# Minibinder design against a rhodanese domain-containing protein

The target was a rhodanese domain-containing protein from Pseudomonadota, and the sequence used may represent a single domain of it.

Target sequence: MTEYNISADQPVVEVLHHGNPVIIRREENPSATIRPEYAITARKCPPYCIQPMQLAPGVETLGELEVLDCLKRIRKGDSSLIVVDSRTPDWYAKGTIPGAVNVPYAQNMAGQATDLPGVKQTLTELFGAKEAGGAGDFSTARTLAIFCNGPWCGQTPNYIRTLLSLRYPANKLKWYRGGMQDWCSLGLTVV

Starting 64-residue minibinder: MDWEKLLKDVYKAVKEEAEKAKKNKLSYEEAKEKLREKMKELGAEDEDLFKSFEYTFAQELAKD

The predicted pose of the binder on its target:
């Protein structure tokens, strides 16, 4: 029994992280506080400008319960859906949403990292797109729920706008605007 | 269009234009206009594509 439910009808959520069961729950220590890197309130704009609620036409903005729905569907076998942490590998290693896959925006889209796959490999091998006649065919592409550090983080908005410019369907792009900051502020499990 | 080549070319331009803007002490708006011009030369006139690199450009401008 817990008094720290995620929502009224949902005490915990079981997900898969790298194939292993992980239980997402609410923080139960009444003295716990958000880790310092997510508690900073004075952020320069640019580059850390507060992002609008609607990023682009057709791109759904998600809250925490909608991210949890994505993770539950994935656990039940929905291979067409992926939750993407667009942050650098260092940020990912410090803690991420259980079930998230790290696809770093800067390295993936900029093509400067020598040890990471390029955008074409990511789109075809991870996201399920096909190359057809010099243009991408996204009919088989996965639906992406993408996040970064918070509503002031431009990495995910940039990633989504790049994907749209490559003709990724807007209805297959979902943005978790709250990111790690909102996730942590609500005491949800981090791995 | 080759996705990978376009994105690599644009990212290179972002870094180069940021360095030029810092050297010439351009305002942020002046620097953005120079980047927009450079991206147009690369065939990357899409406003969504420009916006997709704006965060990276701002980060490069903020580097010492």

The site included the target's P47, a hydrophobic area around M109, V119 and L123, and a largely helical stretch from G154 to L166. All structures and binding effects described here were predicted by computation, not measured. Each variant was built from and compared with the best design so far, called the parent. Mutated positions always refer to the binder.

## 1. Positions 51, 52 and 53

Where K to R at position 51, S to A at position 52 and F to N at position 53 were introduced, predicted affinity climbed sharply. This variant became the parent.

The contacts did not readily explain the gain. R51 packed against target R161 despite their like charges. A52 gave up the serine's hydrogen bonds to target Y105 and T162, keeping a backbone bond to N158. N53 made no stable contact, where phenylalanine had only grazed the target. Elsewhere, binder M1 gained a backbone hydrogen bond to target G134.

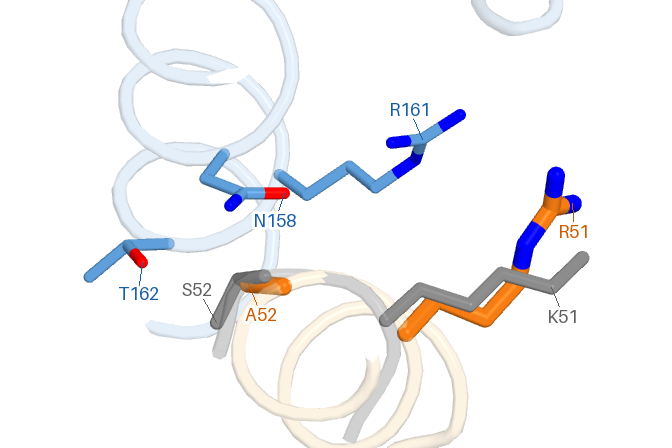
S to A at position 52 and K to R at position 51 near target N158, R161 and T162, with old side chains gray, new ones orange and target residues blue. In every panel, a dashed line is a polar contact in that particular model; the text counts only contacts that most of the models share.

## 2. Positions 7, 48 and 59

L to F at position 7, D to Y at position 48 and Q to M at position 59 were together predicted to benefit binding. All three were carried forward.

The binder shifted on the target. F7 lay against target L116 and V119, whereas leucine had met M109, V119 and T162. Y48 kept the aspartate's contacts with target R161 and L164 and also reached A56. M59 only brushed target P46, where glutamine had rested on P47. The larger aromatic side chains may have buried more nonpolar surface.

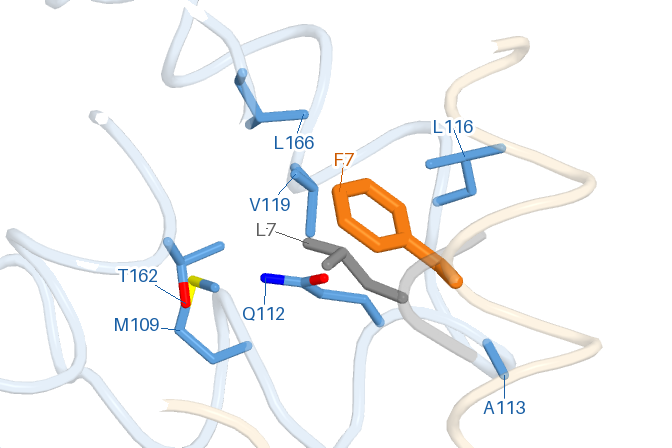
L to F at position 7, with target M109, L116, V119 and T162.

## 3. Positions 3, 52 and 58

Next came W to T at position 3, A to N at position 52 and A to W at position 58. They hurt predicted binding badly, and the parent was retained.

The variant could not be placed reliably on the target. W3 had covered target K120, L123, A135, G136 and L166, a span probably beyond threonine. The two alanines had sat against target N158 and the P46–P47 pair, respectively, where larger residues may have been crowded.

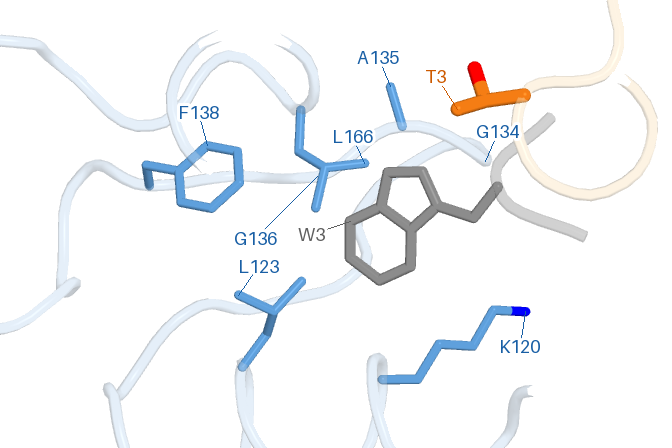
W to T at position 3, with target K120, L123, A135, G136 and L166.

## 4. Positions 4 and 7

With E to R at position 4 and F to Y at position 7, modelled affinity fell steeply. Neither mutation was kept.

No dependable binding arrangement emerged. In the parent, E4 had touched target L116, and F7 both L116 and V119. Reversing a charge or adding a hydroxyl beside this hydrophobic patch could each have been responsible.

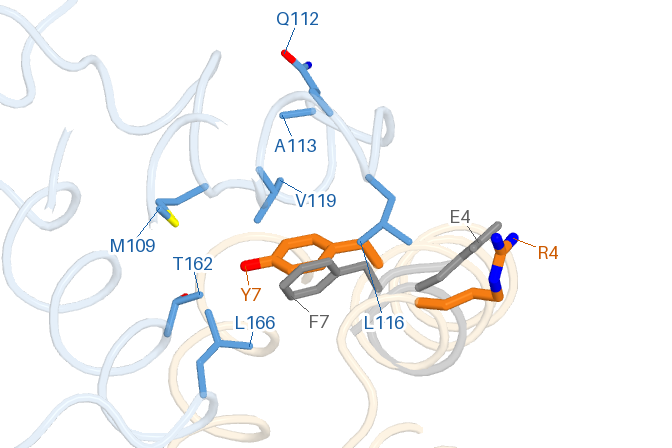
F to Y at position 7 and E to R at position 4, with target M109, L116 and V119.

## 5. Positions 7, 55 and 59

F to D at position 7, Y to F at position 55 and M to R at position 59 were likely very detrimental to binding. The parent stood.

The complex was too uncertain to assign new contacts. Aspartate plausibly suited the nonpolar surroundings of position 7 poorly. Y55, which had lain against target Y105, G154, Q155 and N158, also lost its hydroxyl, while position 59 had contributed little contact.

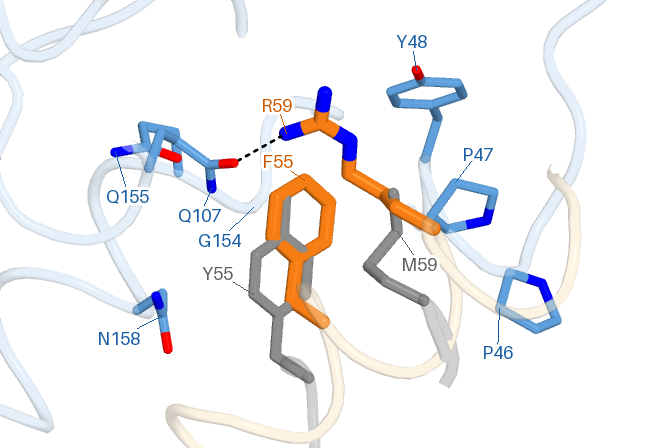
Y to F at position 55 and M to R at position 59, with target P46, P47, Q155 and N158.

## 6. Positions 51 and 62

This variant carried R to E at position 51 and A to L at position 62. The pair helped predicted binding and entered the new parent.

E51 formed a salt bridge with target R161, replacing a close approach of positive charges. L62 reached target P46, where alanine had made no lasting contact. Both changes made chemical sense, but their contributions were not separated. In this model, binder F7 sat among target M109, V119, T162 and L166, and binder E4 hydrogen-bonded to the V119 backbone.

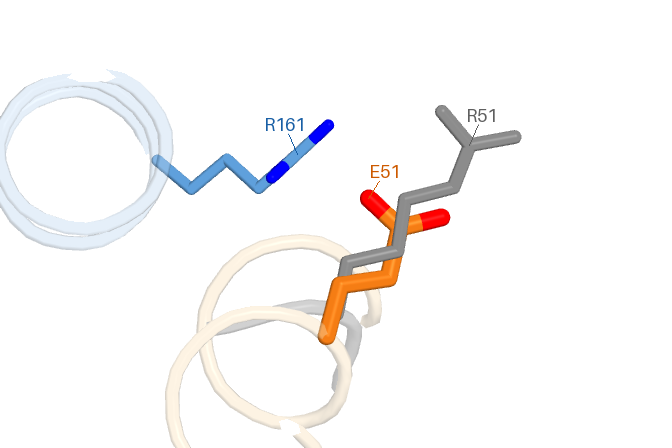
R to E at position 51, with target R161.

## 7. Positions 28 and 54

Where Y to A at position 28 and E to K at position 54 were made, computed affinity dropped sharply. The variant was set aside.

Y28 and E54 had both packed against target P47, and neither replacement held a contact. The salt bridge from binder E51 to target R161 also disappeared, suggesting that the disturbance spread beyond the proline.

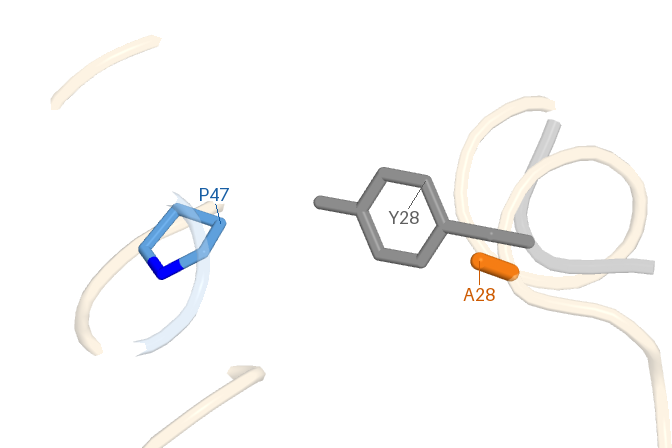
Y to A at position 28, with target P47.

## 8. Positions 46 and 54

D to L at position 46 and E to D at position 54 were predicted to be strongly detrimental. The parent was unchanged.

The binder had no trustworthy placement. Its loop residue D46 had rested on target S165, a polar neighbor that may suit leucine less well. Aspartate at position 54 kept the charge but may have been too short to reach target P47.

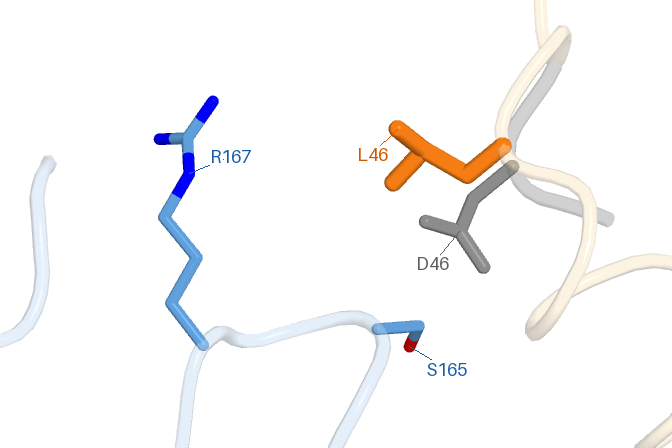
D to L at position 46, with target S165 and R167.

## 9. Positions 4, 7 and 55

Here the mutations were E to R at position 4, F to Y at position 7 and Y to W at position 55. They greatly weakened predicted binding and were dropped.

R4 lost the glutamate's hold on target G118 and V119. Y7 hydrogen-bonded to target S165 but left V119. W55 added target P47, Y105 and Q155 to the tyrosine's G154 and N158. That broader contact apparently could not offset the losses around V119.

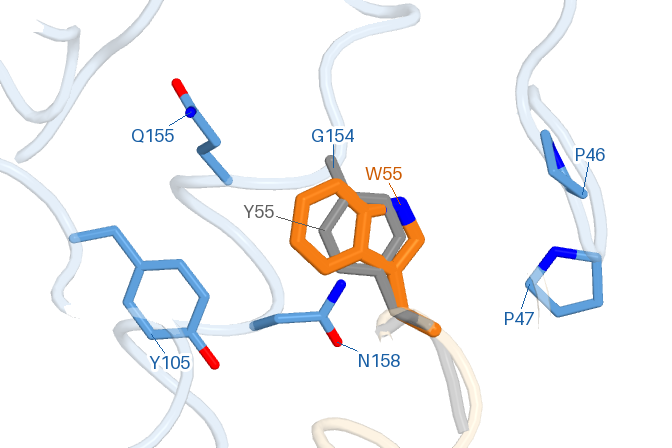
Y to W at position 55, with target P47, Y105, G154, Q155 and N158.

## 10. Positions 4, 48 and 59

With E to R at position 4, Y to N at position 48 and M to Q at position 59, expected affinity declined steeply. None was adopted.

Each position gave up contact. R4 only skimmed target L116 and lacked the hydrogen bond to V119. N48 kept target R161 and L164 but missed A56, and Q59 lost the methionine's packing on target P46.

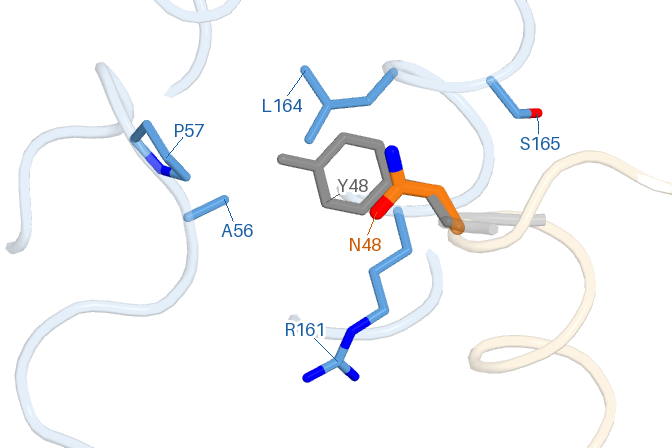
Y to N at position 48, with target A56, R161 and L164.

## 11. Positions 11, 48 and 58

Y to F at position 11, Y to L at position 48 and A to L at position 58 were likely highly unfavorable for binding. The parent remained in place.

No convincing complex was obtained. Y11 had lain on target G111 and Q112, where its hydroxyl may have suited the polar surface. Leucine might also have been too short at position 48, or too bulky at position 58 against target P46 and P47.

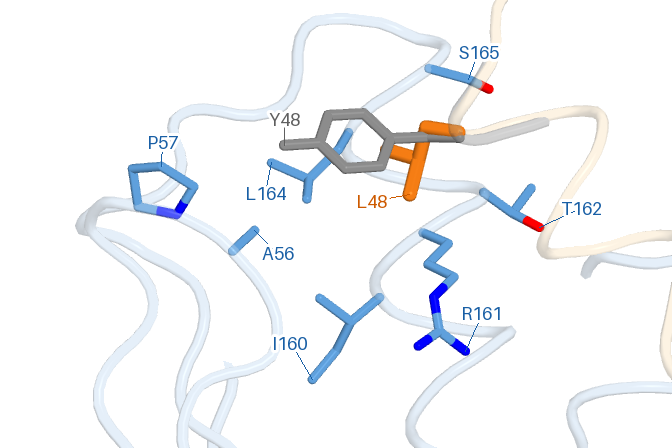
Y to L at position 48, with the variant laid onto the earlier design's pose near target A56, R161 and L164.

## 12. Positions 3, 7 and 34

The next set was W to F at position 3, F to Y at position 7 and K to A at position 34. It hurt predicted binding and was not kept.

F3 retained target K120 and L166 and touched G134, but lost L123, A135 and G136. Y7 again bonded to target S165, this time leaving M109, V119 and T162. Position 34 had no stable contact in either form, so reduced packing at positions 3 and 7 seemed the likelier cause.

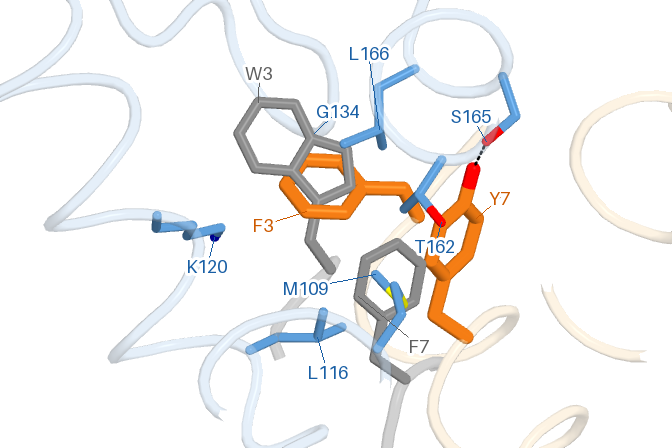
W to F at position 3 and F to Y at position 7, with target K120, G134, S165 and L166.

## 13. Positions 4, 48 and 51

Where E to S at position 4, Y to I at position 48 and E to Q at position 51 were combined, modelled affinity fell sharply. The parent was kept.

The binding arrangement was unresolved. The mutations removed the glutamate bonded to target V119, the ring that reached target A56 and the charge paired with target R161. Any of these could have mattered.

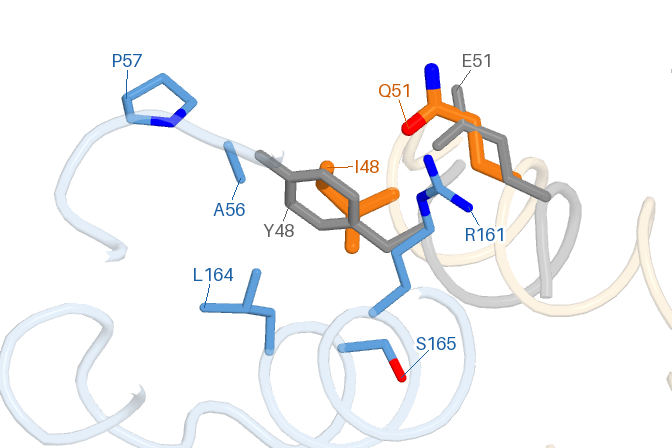
Y to I at position 48 and E to Q at position 51, with target A56, R161 and L164.

## 14. Positions 4, 51 and 59

E to D at position 4, E to P at position 51 and M to Y at position 59 were predicted to be very harmful to binding. They were discarded.

D4 traded the V119 hydrogen bond for a salt bridge with target K120, and Y59 packed on target P47 instead of P46. P51 lost the salt bridge to target R161 and, as a proline, may have distorted the binder's third helix. Consistent with this, binder D46 and A58 lost their contacts with target S165 and P47, respectively.

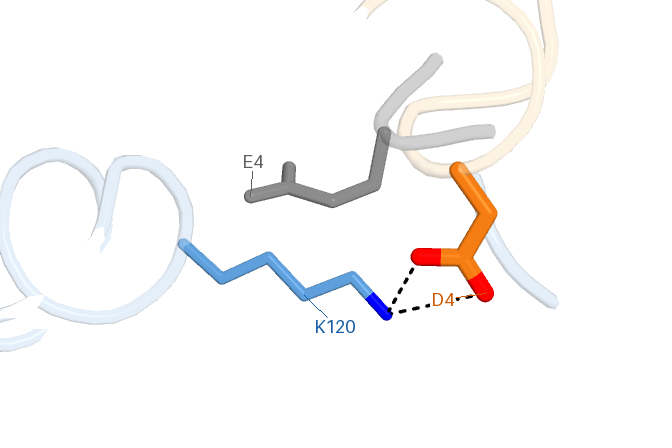
E to D at position 4 with target K120, the old binder being laid onto the new pose.

## 15. Positions 1 and 48

This variant paired M to Q at position 1 with Y to L at position 48. Predicted binding suffered greatly, and the parent stayed.

Q1 made a backbone hydrogen bond to target G134, which methionine had only brushed. L48 kept target R161 and L164 but, like asparagine earlier, missed A56. Losing the tyrosine was the more plausible cause, although it was not tested alone.

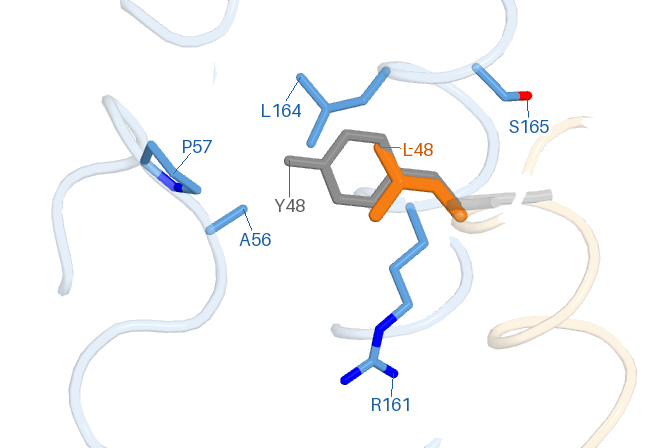
Y to L at position 48, with target A56, R161 and L164.

## 16. Positions 11 and 59

With Y to D at position 11 and M to F at position 59, predicted affinity decreased. Neither mutation was carried forward.

D11 only grazed target G111, whereas tyrosine had covered G111 and Q112. F59 moved from the target's P46 to its P47 and Y48, and binder Y55 gained a hydrogen bond to the target Q155 backbone. These gains apparently did not compensate for the lost packing.

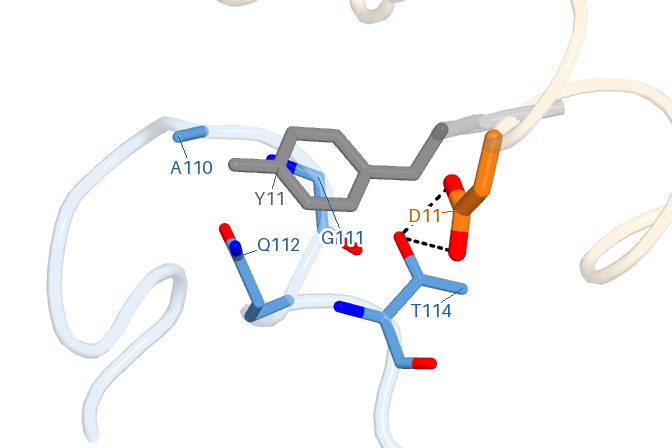
Y to D at position 11, with target G111 and Q112.

## What the predictions favored

Variant 6 was the best design overall, with a confidently modelled interface and far better predicted binding than the start. It carried the new residues F7, Y48, E51, A52, N53, M59 and L62.

Final sequence: MDWEKLFKDVYKAVKEEAEKAKKNKLSYEEAKEKLREKMKELGAEDEYLFEANEYTFAMELLKD

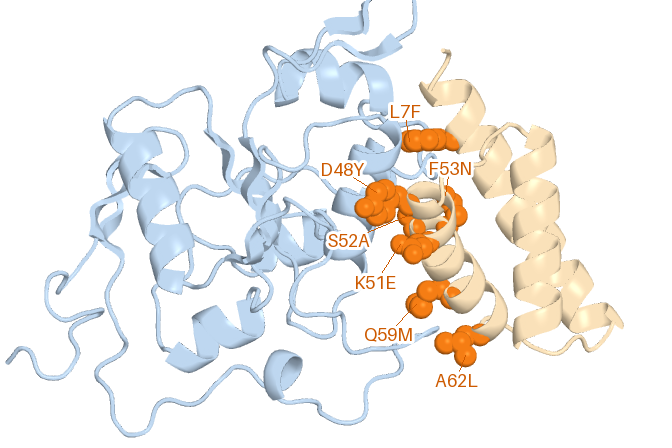
The whole final complex, with the target pale blue, the binder pale orange and side chains that differ from the start as orange spheres.

Because mutations always came in groups, preferences at single positions remained inferences. On the binder's first helix, the predictions favored large aromatics: W3 against target L123 and L166, F7 against M109 and V119, and Y11 over G111 and Q112. They also favored E4, bonded to the target V119 backbone.

Along the target's G154–L166 stretch, they favored binder D46 beside S165, Y48 reaching from R161 and L164 to A56, and an acidic E51 opposite R161. The small A52 and aromatic Y55 lay against target N158. Binder Y28, E54, A58, M59 and L62 supplied packing around the target's P46 and P47.

The predictions argued against smaller residues at positions 3, 11, 28 and 48, tyrosine or aspartate at position 7, and bulk at position 58. Replacing the glutamates at positions 4, 51 and 54 also accompanied weaker predicted binding. New hydrogen bonds or salt bridges did not rescue variants that gave up established packing.